Engineer: The target is a bacterial Ubiquitin Mut7-C domain-containing protein, or possibly one domain of it, and the binder is an antibody Fv.

The target sequence: MKISFKLYATLTDYLPAEARSGNRVELDIAPSATIADVIAPYGLPMKLVHLVLVNGHYVAPEDRAARTFQEGDVLAIWPPIAGG

The starting heavy and light chains: VH: EVQLVESGGGLVQPGGSLRLSCAASGFTFSRHYMNWVRQAPGKGLEWVGEITMIYGVYTTHYAESVKGRFTISRDDSKNSLYLQMNSLKTEDTAVYYCARDTYDYKALFSDLGGLDPWGQGTTVTVSS VL: DIVMTQTPLSLSVTPGQPASISCKSSQSLGDGLLAVFLNWVLQKPGQSPQRLIYEGSKRASGVPDRFSGSGSGTDFTLKISRVEAEDVGVYYCMQGLIGTTFGQGTKLEIK

Structure prediction before any mutation:
Amino acid sequence: MKISFKLYATLTDYLPAEARSGNRVELDIAPSATIADVIAPYGLPMKLVHLVLVNGHYVAPEDRAARTFQEGDVLAIWPPIAGG
Amino acid sequence: EVQLVESGGGLVQPGGSLRLSCAASGFTFSRHYMNWVRQAPGKGLEWVGEITMIYGVYTTHYAESVKGRFTISRDDSKNSLYLQMNSLKTEDTAVYYCARDTYDYKALFSDLGGLDPWGQGTTVTVSS
Amino acid sequence: DIVMTQTPLSLSVTPGQPASISCKSSQSLGDGLLAVFLNWVLQKPGQSPQRLIYEGSKRASGVPDRFSGSGSGTDFTLKISRVEAEDVGVYYCMQGLIGTTFGQGTKLEIK
């Protein structure tokens, strides 16, 4: 199945060079792949995997190892935003 | 007030075991990663390990010098952090501090790392 | 593991004079607007460590404005504009991005 994977702010440095200007990668994933499975190959420090959204909806940390996708889903990740 | 209090230090022979505790108060314990840091007499600070949250599961990481001998655990219902130390060596002699990671993994805005506060420390002496 | 290298390892400073401590990391601790995972910790004689500077440049609560942190990427500096007697102790830089690693410490003494 196909999904879009977006990394925001300084996380775009973890994308392949050709994808950095658009801040996204189109992925072909197994139907059983979880958010954790999709993220793992990118080598993100876990403190940077802070806000995780599927189609604009927040996914809590405890759900990320079990949450799967539907065709055309958009997975977006934001790093922590420093207070004040 | 945000507070951490270590206990359980003492004198132990090489090869022995000891369990340290850290009681937390004044903050939401379950929202923060926790760390153990030690300081040998006359030496600098050495990170021992951490307990973090990866995908809803508490996950521990250790300095190479203690891996396989030390185990970090926590009990959120008791606001407590623990360090189980096995197969102790004379090199493990130190003051042991618990320290809170300021990162709140559930907050929209958070301090981005760093250890604050630190406990007062508890002394472990490994000697024959 | 991220290696933290601190220089100098000791300073002897006349009261009222400035002091500067350098910290270098083996990999970037953050650039740009959002995240810098570099902190400074002070351990005064006989006390537990206490947070001094976080996110590279932000002063912890209660830290006097004579303390300042700067830098990004792999190169960081702590400055004290005018050293006072209460500033004696050991200053550590530390990274919080991947686990935690401390510099060797800089002992500050009064001349």

Where does the antibody sit?

Analyst: On a mostly nonpolar patch around target K47 and H50, numbering sequentially along each chain rather than by an antibody scheme. Target K47 forms a salt bridge with heavy D101 and lies against heavy Y33, heavy Y103 and light F37. All structures and binding outcomes here are computed, not measured.

Engineer: Is heavy Y55->G, in CDR-H2, harmful or helpful?

Analyst: Harmful, the prediction says. The tyrosine rests against target A36, R64 and A65, while the mutant has no reliable modelled placement. Removing the side chain probably costs that packing.

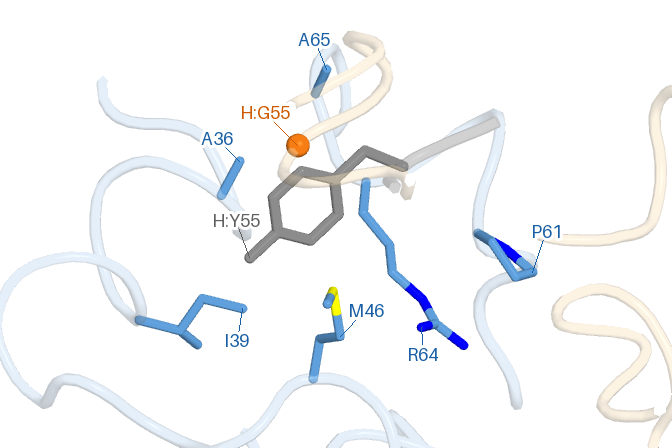
Heavy Y55->G near target A36, R64 and A65, with the old side chain gray, the new one orange and target residues blue. In every panel, a dashed line is a polar contact in that particular model; the text goes by what most predictions agree on, which may be fewer bonds.

Engineer: True or false: with heavy L112->M, in CDR-H3, the antibody no longer binds as well as the parent sequence.

Analyst: False; it is predicted to bind about as well. Either nonpolar side chain covers target P80. Light L33 gains a backbone hydrogen bond with target A82, and light L34 reaches target P79, without evident benefit. Only improvements are carried forward, so leucine stays.

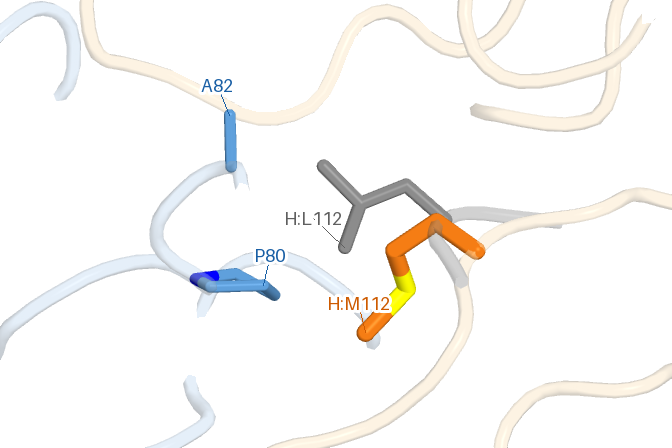
Heavy L112->M beside target P80 and A82.

Engineer: Is binding preserved in the heavy F109->R mutant, also in CDR-H3?

Analyst: Yes, essentially preserved in the prediction. Both residues lean on target I81, arginine's long carbon stem perhaps standing in for the ring.

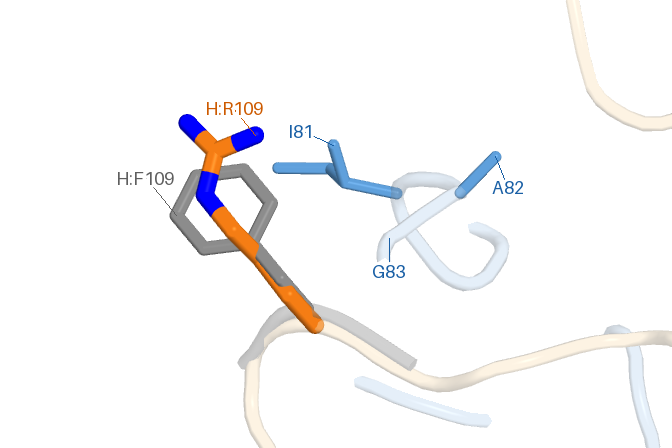
Heavy F109->R with target I81, A82 and G83.

Engineer: Does heavy Y55->K hurt or help?

Analyst: It hurts predicted binding. The ring that meets target A36, R64 and A65 is gone, and no dependable arrangement emerges. A flexible, charged side chain seems a poor substitute for a broad aromatic face.

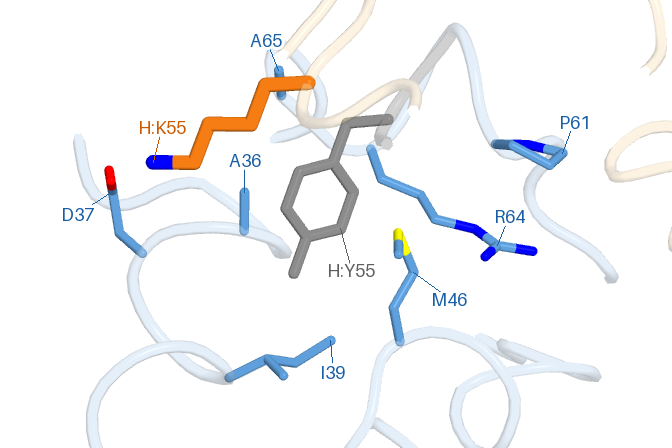
Heavy Y55->K among target A36, D37, R64 and A65.

Engineer: True or false: light G96->R, in CDR-L3, weakens binding.

Analyst: True, it is expected to bind far less well. The glycine backbone hydrogen-bonds to target K47, whereas the mutant cannot be placed with confidence. Arginine plausibly crowds that lysine and brings a like charge too close.

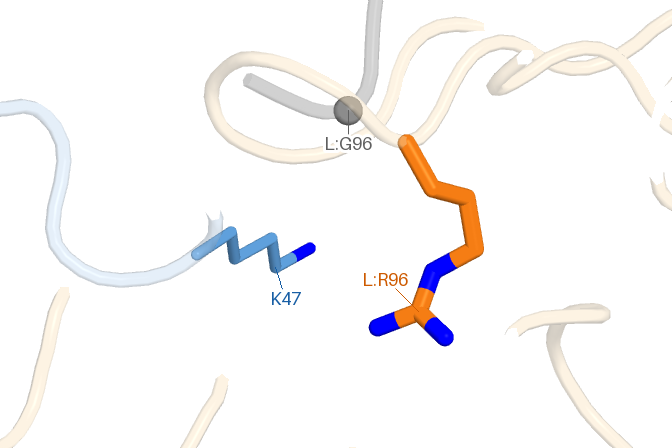
Light G96->R next to target K47.

Engineer: Does binding survive heavy F109->L?

Analyst: Yes, predicted binding is essentially unchanged. Phenylalanine lies against target I81, while leucine only grazes I81 and G83. With arginine also tolerated, this ring appears to contribute little.

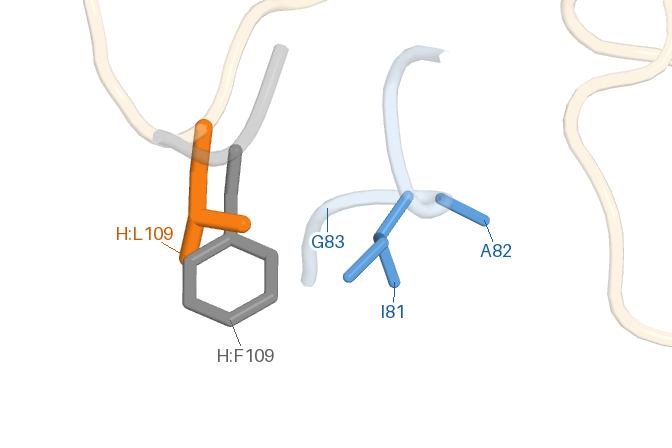
Heavy F109->L alongside target I81, A82 and G83.

Engineer: Is heavy Y55->W harmful or helpful?

Analyst: Neither, as modelled. Tryptophan keeps target A36 and R64, loses A65 and picks up I39 and M46. Another large aromatic apparently covers this surface comparably, and the parent sequence keeps tyrosine.

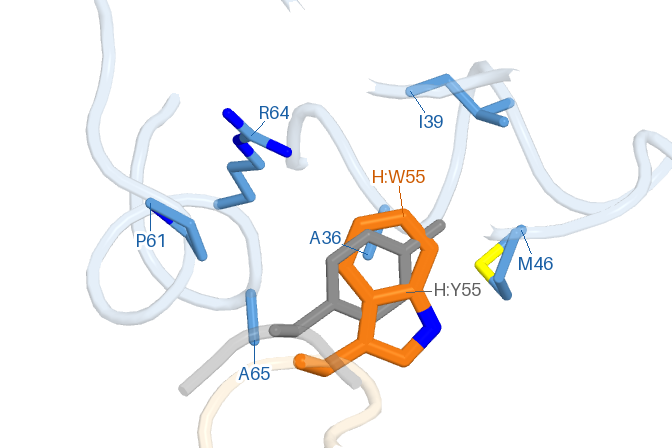
Heavy Y55->W amid target A36, I39, M46 and R64.

Engineer: True or false: with heavy I54->E, in CDR-H2, binding falls below that of the parent sequence.

Analyst: False; it is predicted to bind better now. Both residues touch target M46, so the contacts don't explain the gain. Glutamate might keep that packing through its stem while offering water a charged tip. This mutant becomes the parent sequence.

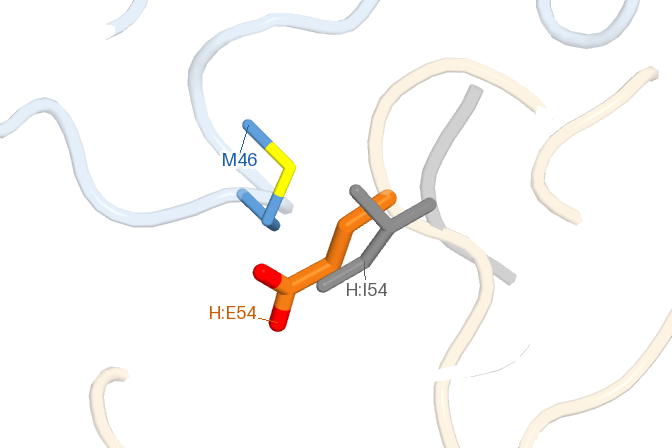
Heavy I54->E beside target M46.

Engineer: Is binding preserved with light K58->Y, in CDR-L2?

Analyst: Yes, at about the same computed level. Lysine just brushes target G83, whereas tyrosine settles against target G84. Light Y54 also meets that residue, and light E55 hydrogen-bonds to the target G83 backbone. These terminal glycines may be too mobile to reward extra contact, and the mutation is not kept.

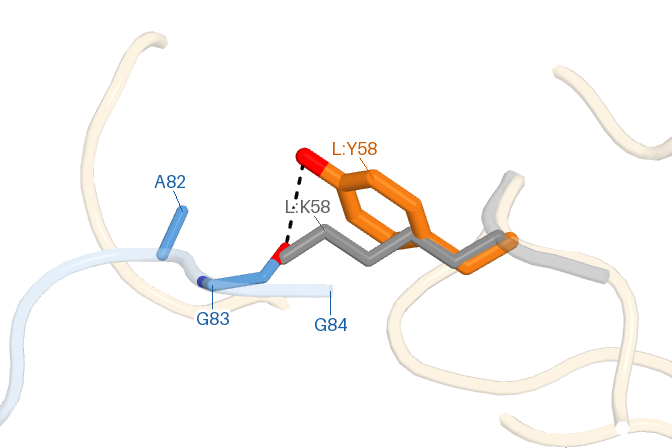
Light K58->Y near target A82, G83 and G84.

Engineer: Does light A35->G, in CDR-L1, help or harm?

Analyst: Neither, according to the prediction. Alanine's faint contact with target P80 disappears, and the heavy L112 backbone gains a hydrogen bond to target K47. The changes may be minor or may cancel.

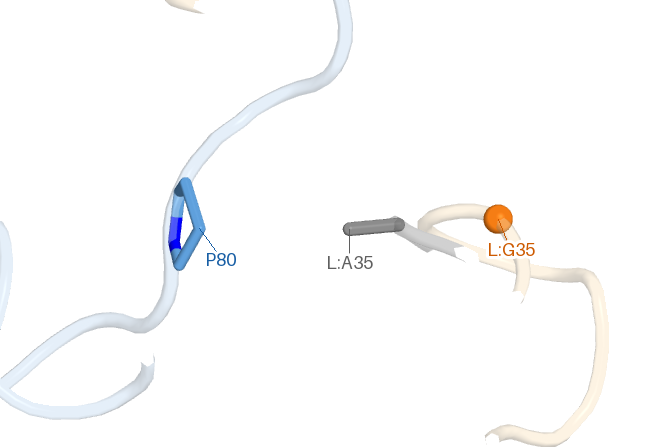
Light A35->G with target P80.

Engineer: True or false: the light I98->L mutant, in CDR-L3, binds less well than the parent sequence.

Analyst: False; it is expected to bind just as well. Isoleucine sits against target P45 and leucine makes no lasting contact, which suggests that this packing is dispensable.

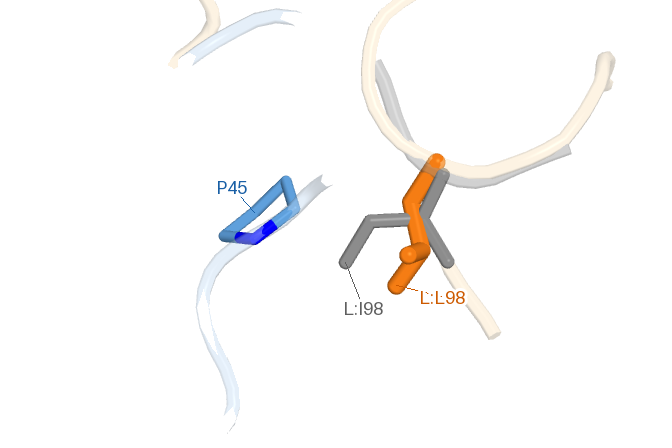
Light I98->L near target P45.

Engineer: Is binding preserved in the heavy Y103->R mutant, in CDR-H3?

Analyst: No, predicted binding is greatly reduced. Tyrosine presses against target K47 and H50 and hydrogen-bonds to the histidine, while the mutant's placement is uncertain. Arginine likely sacrifices that fit and adds positive charge beside the lysine.

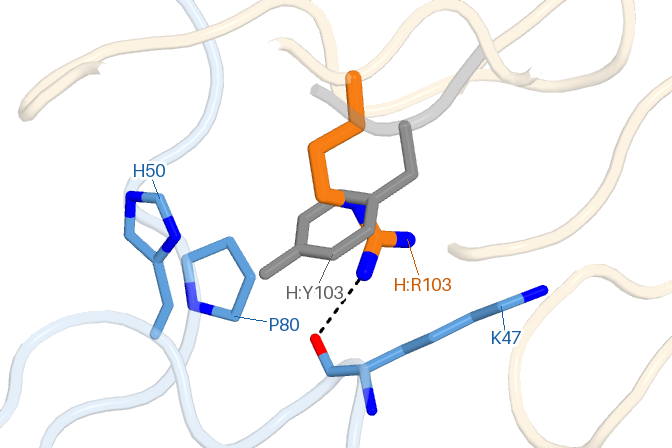
Heavy Y103->R with target K47, H50 and P80.

Engineer: Is heavy Y55->I harmful or helpful?

Analyst: Harmful, as computed. In the current parent sequence, tyrosine covers target A36, I39, A40 and M46. Isoleucine loses A40 but keeps the others and reaches target R64 and A65, so the contacts alone don't explain the drop. A branched side chain may fit less snugly than a flat ring.

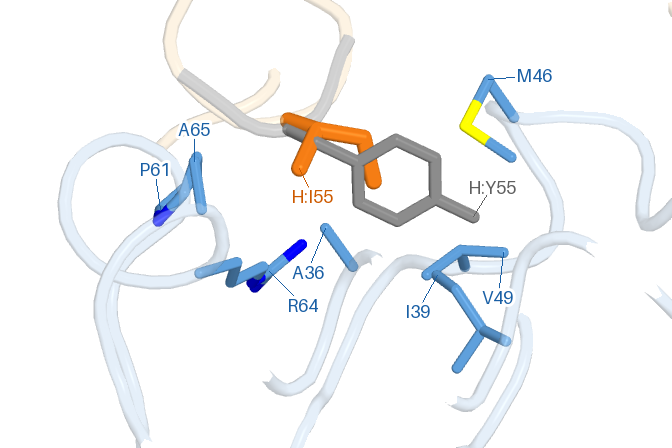
Heavy Y55->I among target A36, I39, M46, R64 and A65.

Engineer: True or false: light G56->A, in CDR-L2, costs some binding.

Analyst: False; modelled binding is about equal. Neither residue engages the target consistently, and there seems to be room for the added methyl group.

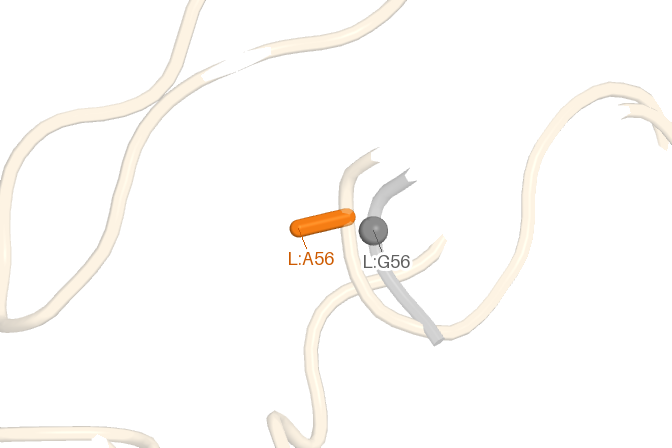
Light G56->A, with no target residue close enough to draw.

Engineer: Does binding hold with light D31->N, in CDR-L1?

Analyst: Yes, it is predicted to hold. Aspartate only skims target T10, and asparagine has no stable contact. The negative charge looks unimportant in this parent sequence.

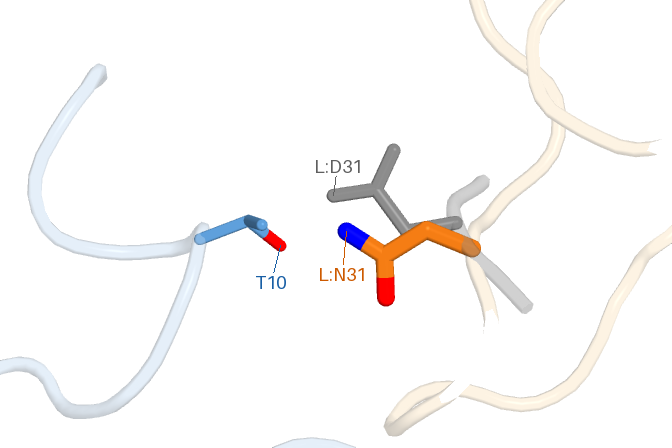
Light D31->N near target T10.

Engineer: Is heavy L108->M, in CDR-H3, a help or a hindrance?

Analyst: Neither, in the prediction. Both residues rest on target L51 and hydrogen-bond through the backbone to target H50, as one might expect of similar nonpolar residues.

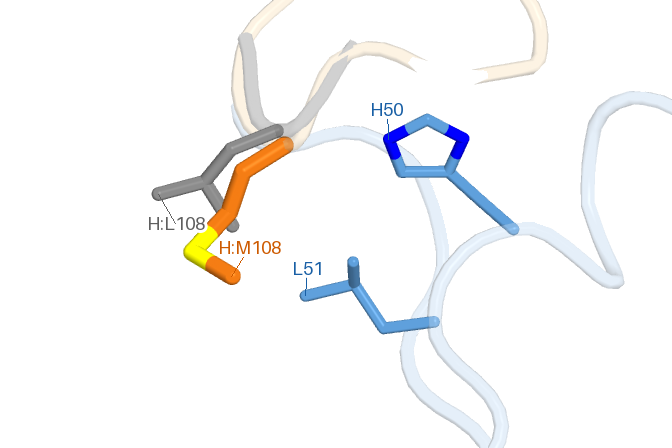
Heavy L108->M beside target H50 and L51.

Engineer: True or false: with light L34->G, in CDR-L1, the antibody no longer binds as well as the parent sequence.

Analyst: False; predicted binding improves. Leucine lies against target A9, T10 and P79, while glycine scarcely reaches target A82. However, light D31 now hydrogen-bonds through its backbone to target T10, including to that residue's backbone, and meets target P79. Light L97 loses its contact with target P45. A smaller, more flexible residue probably lets CDR-L1 bring its main chain closer. The mutation is kept.

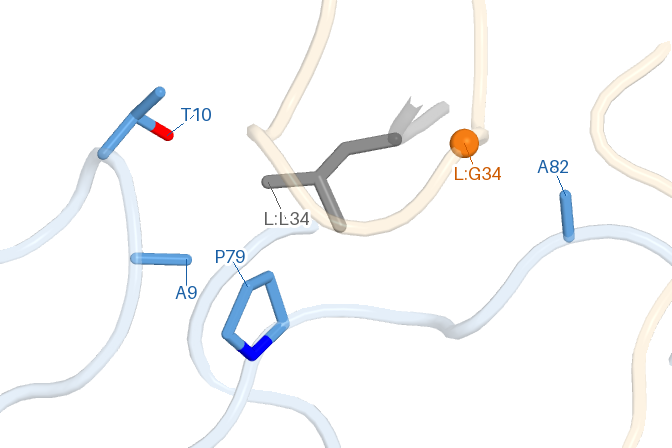
Light L34->G with target A9, T10, P79 and A82.

Engineer: Which design ranks best overall?

Analyst: The mutant carrying heavy I54->E/light L34->G. It is predicted to bind far better than the start, with moderate confidence in the modelled interface.

Its sequence: VH: EVQLVESGGGLVQPGGSLRLSCAASGFTFSRHYMNWVRQAPGKGLEWVGEITMEYGVYTTHYAESVKGRFTISRDDSKNSLYLQMNSLKTEDTAVYYCARDTYDYKALFSDLGGLDPWGQGTTVTVSS VL: DIVMTQTPLSLSVTPGQPASISCKSSQSLGDGLGAVFLNWVLQKPGQSPQRLIYEGSKRASGVPDRFSGSGSGTDFTLKISRVEAEDVGVYYCMQGLIGTTFGQGTKLEIK

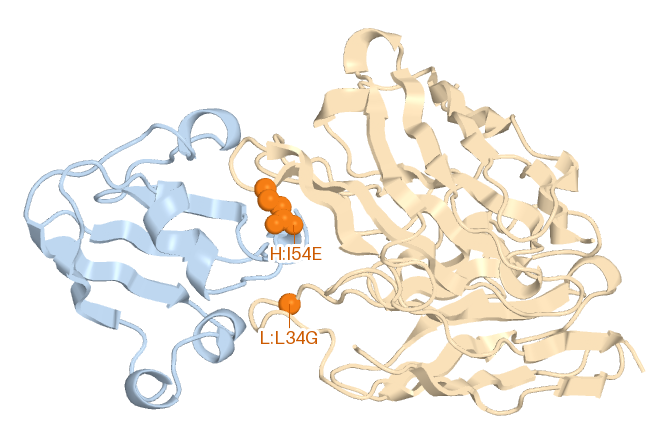
The final complex, with the target pale blue, the binder pale orange and the changed positions, heavy E54 and light G34, as orange spheres.

Engineer: What does this target want from a binder?

Analyst: The predictions favor surrounding target K47 with an acid at heavy D101, aromatics at heavy Y33, heavy Y103 and light F37, and the backbone of light G96. Heavy Y103 and the heavy L108 backbone also hydrogen-bond to target H50. The case for heavy Y33, heavy D101 and light F37 rests on contacts alone.

They also favor a large aromatic at heavy 55, over target A36, I39 and M46, and glutamate rather than isoleucine at heavy 54. Glycine outranks leucine at light 34, seemingly by letting the loop backbone reach target T10. Leucine or methionine serves at heavy 108 and 112, while heavy 109 and light 31, 35, 56, 58 and 98 tolerate the substitutions tried, without gain.

Above all, the predictions argue against arginine at light 96 or heavy 103, beside target K47, and then against replacing the ring at heavy 55 with glycine, lysine or isoleucine.